# Minibinder design against an SCP2 domain-containing protein

The target is an SCP2 domain-containing protein.

Target sequence: MAVNAFSDEWAVRFKDEVNKSSVYKAAAKGWKWTVGLVIEAEPDKNVPESVGVVMDLFDGEARDIHVGPASEAQSCQFVITAPYTRWKQVATKELDATKGMLQGKLKLKGDLPTIVRYTKASQELTECTTRVPVQWPDER

Starting minibinder sequence: SLFDYLYNRELDQVIEEGFEAARIRAGSTDPYGAIPTDEEADALLKGLSDVIEKFDELEKKLNQ

Co-folded model of the target and the binder:
Amino acid sequence: MAVNAFSDEWAVRFKDEVNKSSVYKAAAKGWKWTVGLVIEAEPDKNVPESVGVVMDLFDGEARDIHVGPASEAQSCQFVITAPYTRWKQVATKELDATKGMLQGKLKLKGDLPTIVRYTKASQELTECTTRVPVQWPDER
Amino acid sequence: SLFDYLYNRELDQVIEEGFEAARIRAGSTDPYGAIPTDEEADALLKGLSDVIEKFDELEKKLNQ
Repeated sequence: MAVNAFSDEWAVRFKDEVNKSSVYKAAAKGWKWTVGLVIEAEPDKNVPESVGVVMDLFDGEARDIHVGPASEAQSCQFVITAPYTRWKQVATKELDATKGMLQGKLKLKGDLPTIVRYTKASQELTECTTRVPVQWPDER
Repeated sequence: SLFDYLYNRELDQVIEEGFEAARIRAGSTDPYGAIPTDEEADALLKGLSDVIEKFDELEKKLNQ
């Protein structure tokens, strides 16, 4: 059953998918920083306000993933900011998140070489979210 | 461990070489100031994938 993209229910299911993934656990070994995703508003796409996704990712496990205000995500140790459309491209595998950060399509606050080192982990996070059926706000 | 050290060293080399290639092409002195082309970014990501696959295979052989 589909859930609204970037909703509280999506976050619960996404966290479960991440913690089920043996690929993620191996790829994210040694990762020890909080990650905030800022999904910038696009009102004409039915995203009227920016949304934050806060992820406490530690050593291959997701200890917490939740949705909140953009300001909460902005307080994380690594912060990745982009408009809703770019995040949809990442989640549907139209844009590799690491490549997006390298090319400025996603704005990174944090150490870029560290993110690049963990590109397999970010790719598996994308795989995990593809296992959560979602309704995209711009397709309603 | 020696395995982890070698793995991380190879990843570091791929990353450093990838950023260096874009920097040299662009004529930038900023370590992170050059935006890679699609080809440069794809090459960097492939280099990382290759190292990961190589060490996954090696780890399996060492644990037999």

All structures here, and all verdicts on whether a swap helps, harms or leaves binding unchanged, are computed rather than measured.

## Trial 1: T37Q+D38W

T37Q+D38W scores far below the starting design, which serves as the first reference. Binder T37, in the loop, only grazes target Q103. Its neighbour D38, on helix 2, does more: it lies against target K99, forms a salt bridge with it and hydrogen-bonds to Q103. The variant cannot be placed reliably on the target. Losing the carboxylate beside a lysine is a plausible cause, though the two swaps are not tested separately. Neither is kept.

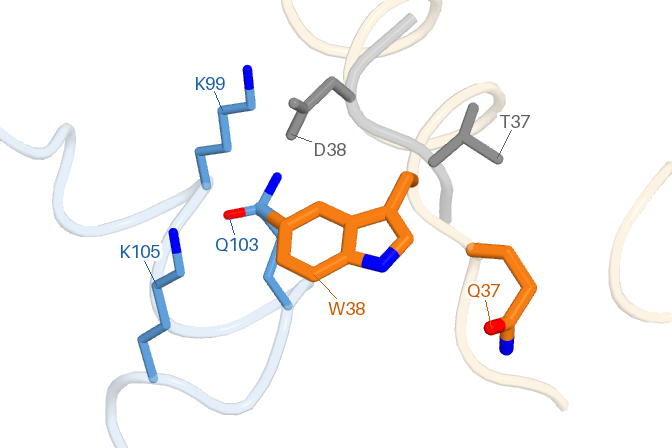
T37Q+D38W, with old side chains in gray, new ones in orange, and target K99, Q103 and K105 in blue. Each close-up shows one of several predicted models, with close polar atoms joined by dashes; a bond that most other predictions lack is treated as absent in the text.

## Trial 2: L45Y

L45Y is expected to enhance affinity over the reference. On binder helix 2, the leucine rests against target T98 and T119. The tyrosine keeps T98, extends to target D96 and K99, and hydrogen-bonds to D96 and Q123. A ring tipped with a hydroxyl probably suits this polar patch better than a purely aliphatic side chain does.

Nearby contacts rearrange. Binder A41 gains target L102 and binder I52 gains target T119, while target Q103 trades its contacts with binder I35 and P36 for a hydrogen bond to D42. L45Y becomes part of the reference.

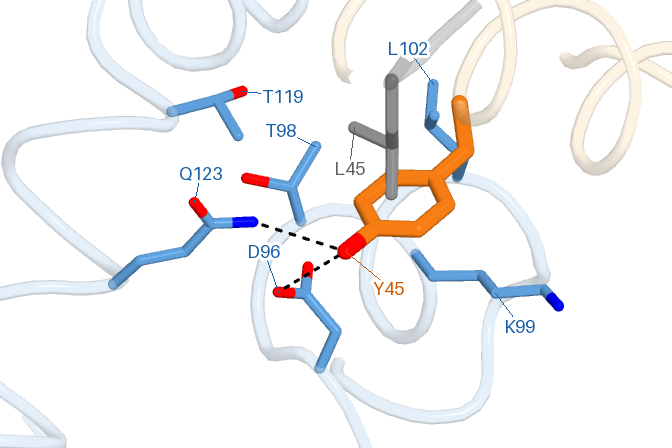
L45Y among target D96, T98, K99, L102, T119 and Q123.

## Trial 3: I52S

With I52S, the design is expected to be a much weaker binder than the reference. The isoleucine, on binder helix 2, sits against target T119 and K120, and the serine variant has no dependable binding mode. Serine is likely too small and polar to cover the threonine methyl group and the hydrocarbon stem of the lysine. The reference retains I52.

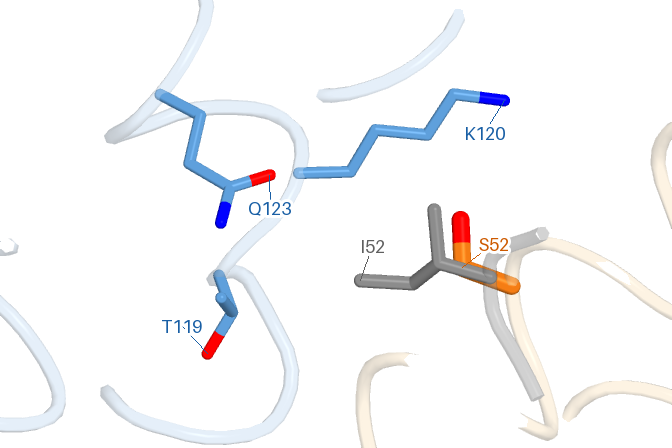
I52S beside target T119, K120 and Q123.

## Trial 4: D12L+D56W

D12L+D56W is expected to reduce affinity sharply. In the reference, both aspartates form salt bridges: binder D12 on helix 1 with target R117, and binder D56 on helix 2 with target K120. With both replaced, no convincing complex emerges. The swaps take a complementary charge from each helix, which may explain the loss, but this trial cannot divide it between them. Both are dropped.

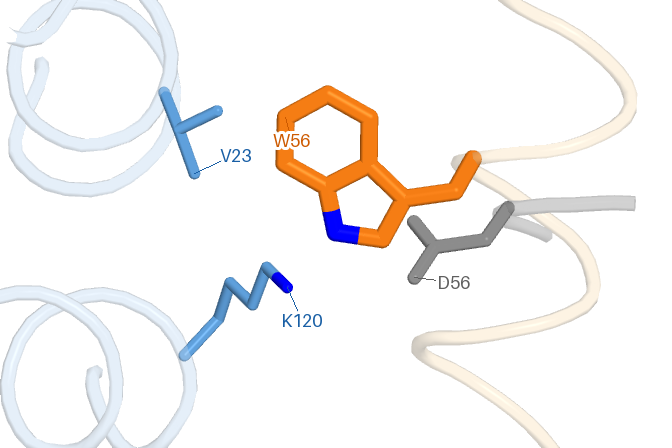
The D56W swap, with target V23 and K120.

## Trial 5: P36M+A41Q

The pair P36M+A41Q scores far below the reference. Binder P36, in the loop, makes slight contact with target L102, and binder A41, on helix 2, sits against the same leucine. The variant's position on the target is uncertain. Glutamine may be too large and polar for the space alanine occupies, or methionine may alter the loop unfavorably. The reference stays as it is.

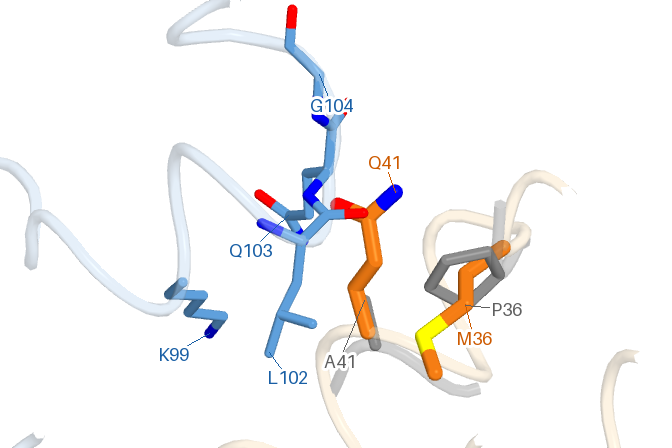
P36M+A41Q laid onto the earlier design's pose, near target K99, L102, Q103 and G104.

## Trial 6: D38Y+Y45W

D38Y+Y45W is expected to be a weaker binder than the reference. It also docks differently. Binder position 38, which only brushes target Q103 as aspartate, now lies against target R117 and hydrogen-bonds to it. Binder position 45 leaves target D96, T98, K99 and Q123 for the nonpolar target residues L102, L112 and P113.

Tryptophan lacks the hydroxyl of tyrosine and may prefer this greasier surface, although either helix 2 swap could drive the move. The new contacts apparently do not make up for the old ones, and neither swap is kept.

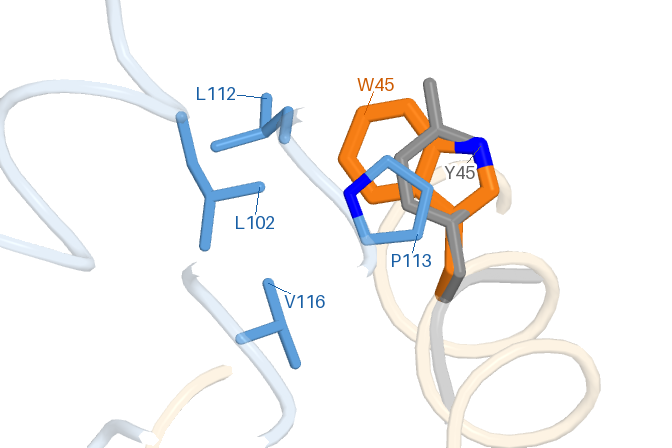
Y45W with target L102, L112, P113 and V116, the old binder laid onto the new pose.

## Trial 7: N8F+P36F

N8F+P36F scores above the reference. On binder helix 1, N8 hardly reaches target R117, whereas F8 lies against both R117 and Y118. In the binder's loop, F36 turns the proline's marginal contact with target L102 into real packing. Binder D12 also settles against target R117.

An aromatic ring is a good partner for arginine, tyrosine and leucine, so each swap plausibly fills an underused part of the interface. Their separate shares are unknown, and both join L45Y in the reference.

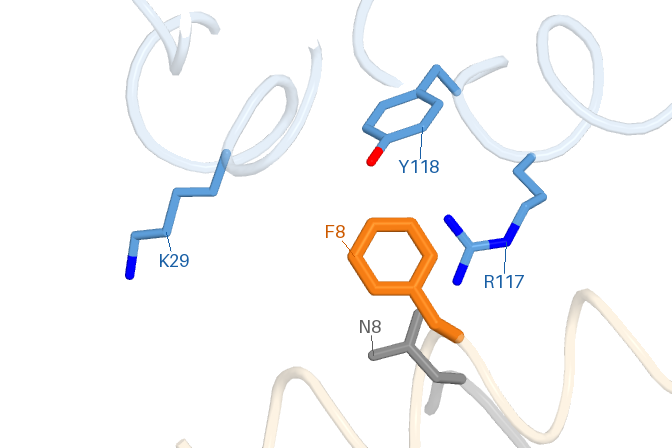
N8F next to target K29, R117 and Y118.

## Trial 8: D42E+L48D

Together, D42E+L48D are expected to reduce affinity greatly. Both lie on binder helix 2, where D42 forms a salt bridge with target K99 and L48 touches target V116. The variant finds no trustworthy placement. D42E preserves the charge and adds one methylene, while L48D puts a charge where a hydrophobic side chain meets a valine. The second is the likelier culprit on chemical grounds, but the pair does not isolate it. Both are discarded.

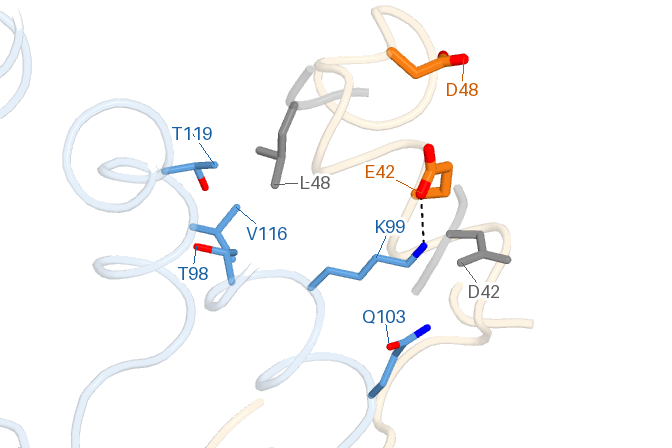
D42E+L48D with target T98, K99, Q103, V116 and T119.

## Trial 9: L11W+I15T

The design carrying L11W+I15T is expected to be a far weaker binder. On helix 1 of the reference, I15 nestles among target P113, V116 and R117, and binder L11 just skims R117. The variant adopts another orientation, in which binder W11 meets target L112 and binder T15 has no lasting partner. The smaller, polar threonine may give up a hydrophobic anchor, and the bulky tryptophan may favor the other arrangement. Neither is carried forward.

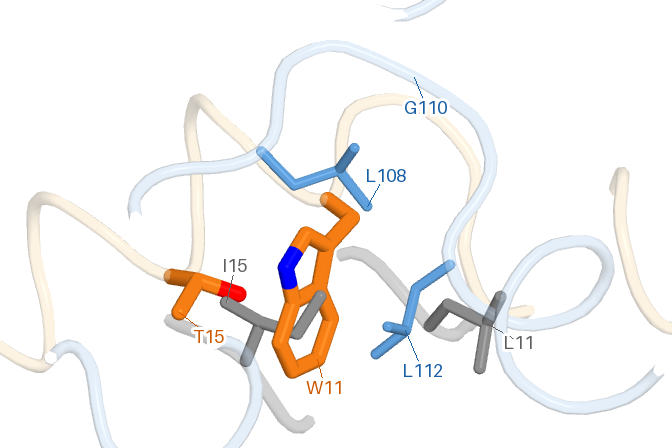
L11W+I15T with target L108, G110 and L112, the old binder laid onto the new pose.

## Trial 10: A41Y+D56W

A41Y+D56W scores far below the reference. On binder helix 2, it replaces the small A41, which contacts target L102, and removes the salt bridge from binder D56 to target K120. The resulting complex is too uncertain to read contacts from. Crowding at position 41 and the lost charge at position 56 are both reasonable explanations, and each position also features in an earlier unfavorable pair. The reference is unchanged.

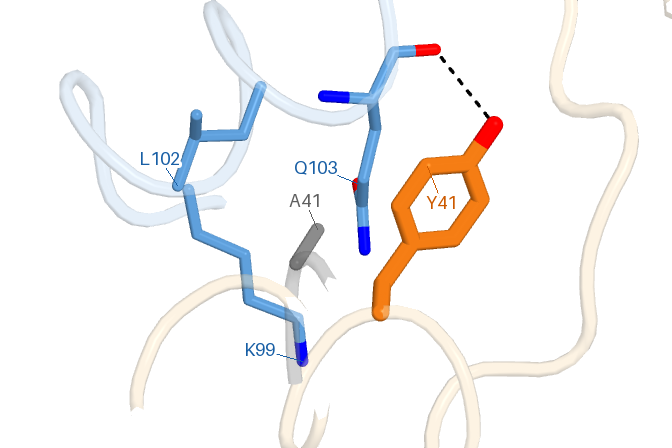
The A41Y swap, with target K99, L102 and Q103.

## Trial 11: G18S+I52Y

G18S+I52Y is expected to be a stronger binder than the reference. Binder position 18, on helix 1, has no persistent target contact as either glycine or serine. On helix 2, Y52 lies along target K120 but gives up the isoleucine's contact with T119. Elsewhere, binder F19 gains target L102 and V116, and binder I35 regains target Q103. Packing is lost between binder D12, A41 and Y45 and target R117, L102 and T98, respectively.

The ring may cover the lysine stem well, and replacing glycine may steady helix 1, but neither swap can be credited alone. Both enter the reference.

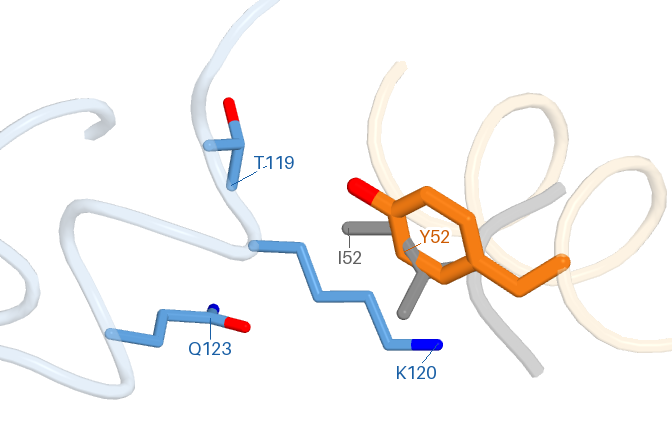
I52Y alongside target T119, K120 and Q123.

## Trial 12: Y52F

Y52F is expected to reduce affinity relative to the new reference. The swap removes only a hydroxyl, and the phenylalanine still rests on target K120. Binder F36 loses a backbone hydrogen bond to target Q103 and binder L48 loses target T119, while binder Y45 recovers target T98. The hydroxyl seems to matter, yet it shows no hydrogen bond to the target, so the local contacts do not explain why. Y52 stays.

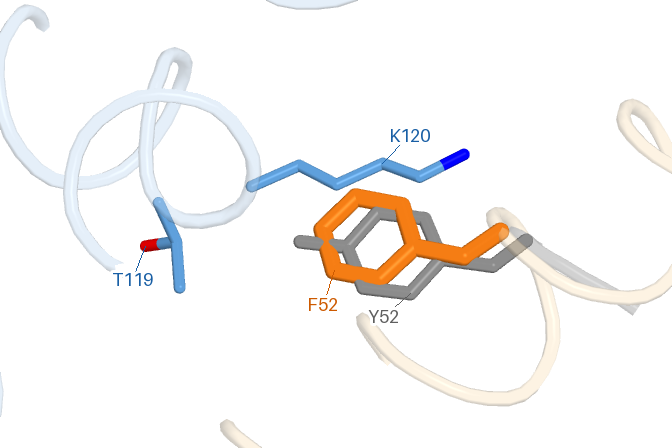
Y52F with target T119 and K120.

## Trial 13: F36Y+L48H

The variant F36Y+L48H scores far below the reference. In the binder's loop, Y36 keeps both the packing and the backbone-to-backbone hydrogen bond with target L102, but loses the backbone bond to Q103. On helix 2, H48 still touches target T119, adds V116 and hydrogen-bonds to that valine's backbone. Binder L11 also gains target R117.

These contacts do not account for so large a drop. One possibility is that burying a polar imidazole costs more than its hydrogen bond returns, though F36Y may contribute. Both swaps are set aside.

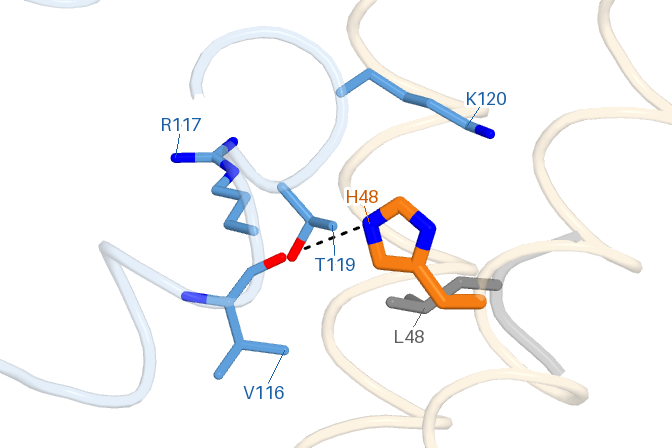
L48H among target V116, R117, T119 and K120.

## Trial 14: F8E+I15H

F8E+I15H is expected to reduce affinity by a wide margin. On helix 1 of the reference, F8 covers target R117 and Y118, and binder I15 fits against target P113, V116 and R117. The variant yields no credible docked structure. Glutamate could in principle pair with the arginine, but making both positions polar probably strips away too much hydrophobic contact. The reference keeps F8 and I15.

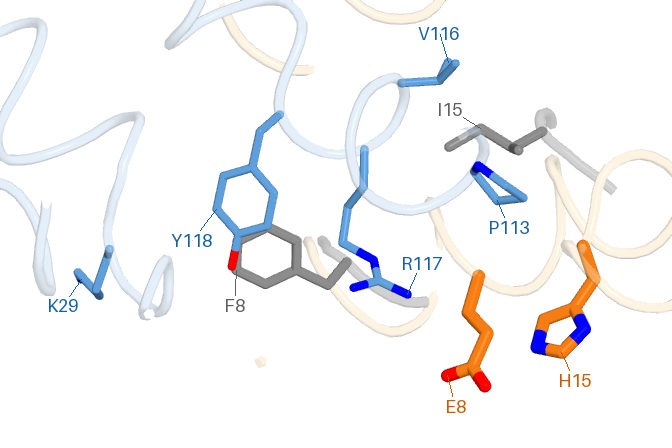
F8E+I15H laid onto the earlier design's pose, with target K29, P113, V116, R117 and Y118.

## Trial 15: L48N

L48N alone is expected to give a much weaker binder. The reference leucine, on helix 2, leans on target T119, and with asparagine the binder has no well-defined position. The two side chains are similar in size, which points to polarity as the problem. That reading also fits the large losses in the pairs containing L48D and L48H. L48 is retained.

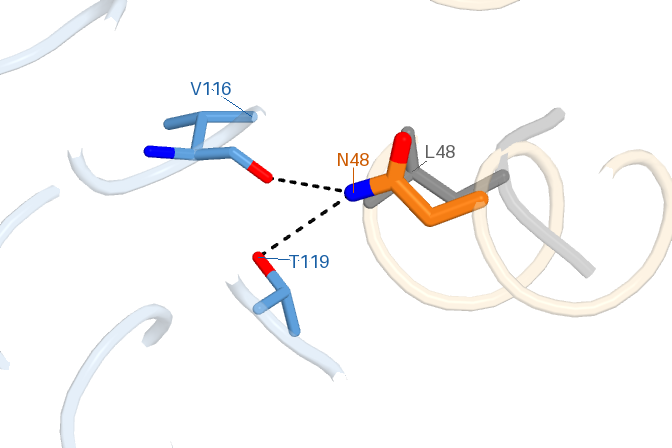
L48N near target V116 and T119.

## Trial 16: D56W

On its own, D56W scores far below the reference. Binder D56, on helix 2, has only a glancing contact with target K120 here, though the two form a salt bridge in earlier references. The tryptophan instead meets target P113 and R117 as the binder shifts, and binder Y32 picks up target E40 and A82. The salt bridges from binder D4 to target K29 and from binder D12 to target R117 disappear, as does the packing of binder F8 against that arginine.

A large hydrophobic residue here may draw the binder away from a better arrangement. The swap could therefore account for much of the loss in trials 4 and 10, leaving the effects of D12L and A41Y open. It is not kept.

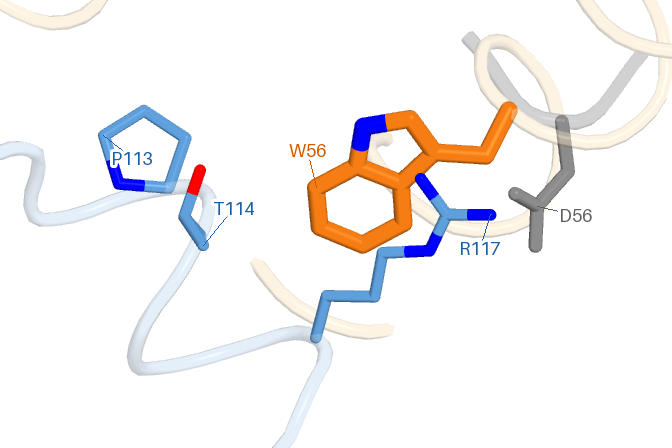
D56W with target P113, T114 and R117, the old binder laid onto the new pose.

## Final design

The best design is the reference from trial 11, N8F+G18S+P36F+L45Y+I52Y. It is expected to be a much stronger binder than the starting design, and its interface is predicted with confidence.

Final sequence: SLFDYLYFRELDQVIEESFEAARIRAGSTDPYGAIFTDEEADALYKGLSDVYEKFDELEKKLNQ

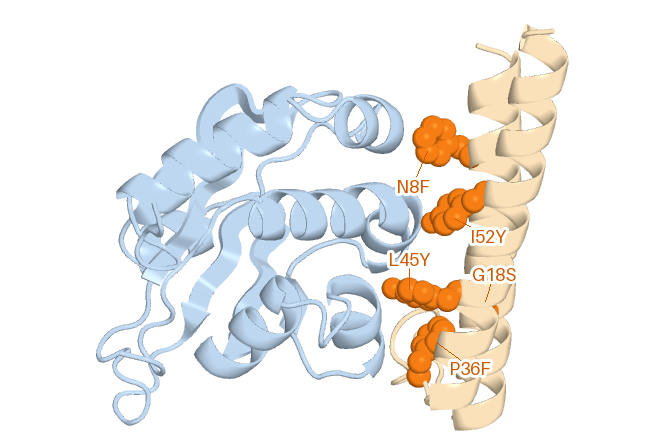
The whole final complex, with the target in pale blue, the binder in pale orange and the side chains that differ from the start as orange spheres.

## What the target wants from a binder

The predictions favor a hydrophobic centre, with binder I15, F19, L44 and L48 covering target L102, L112, P113, V116 and T119. The case for a nonpolar side chain is clearest at position 48. For I15 it rests on paired swaps, and for F19 and L44 on contacts alone.

Around that centre they favor aromatic residues. Binder Y45 packs against target D96 and hydrogen-bonds to it, and binder Y52 lies on target K120, where tyrosine is preferred to phenylalanine. Binder F8 and F36, favored as a pair, meet target R117 and Y118 on one side and target L102 on the other, where the loop's backbone adds hydrogen bonds. Acidic residues complete the interface: binder D4, D12 and D42 pair with target K29, R117 and K99, and binder D38 hydrogen-bonds to target Q103.

On the binder, the predictions argue against a polar residue at 48, serine at 52 and tryptophan at 56. Less certainly, because the evidence comes from pairs, they also disfavor polar residues at 15, larger ones at 41, aromatics at 38 and tryptophan at 45.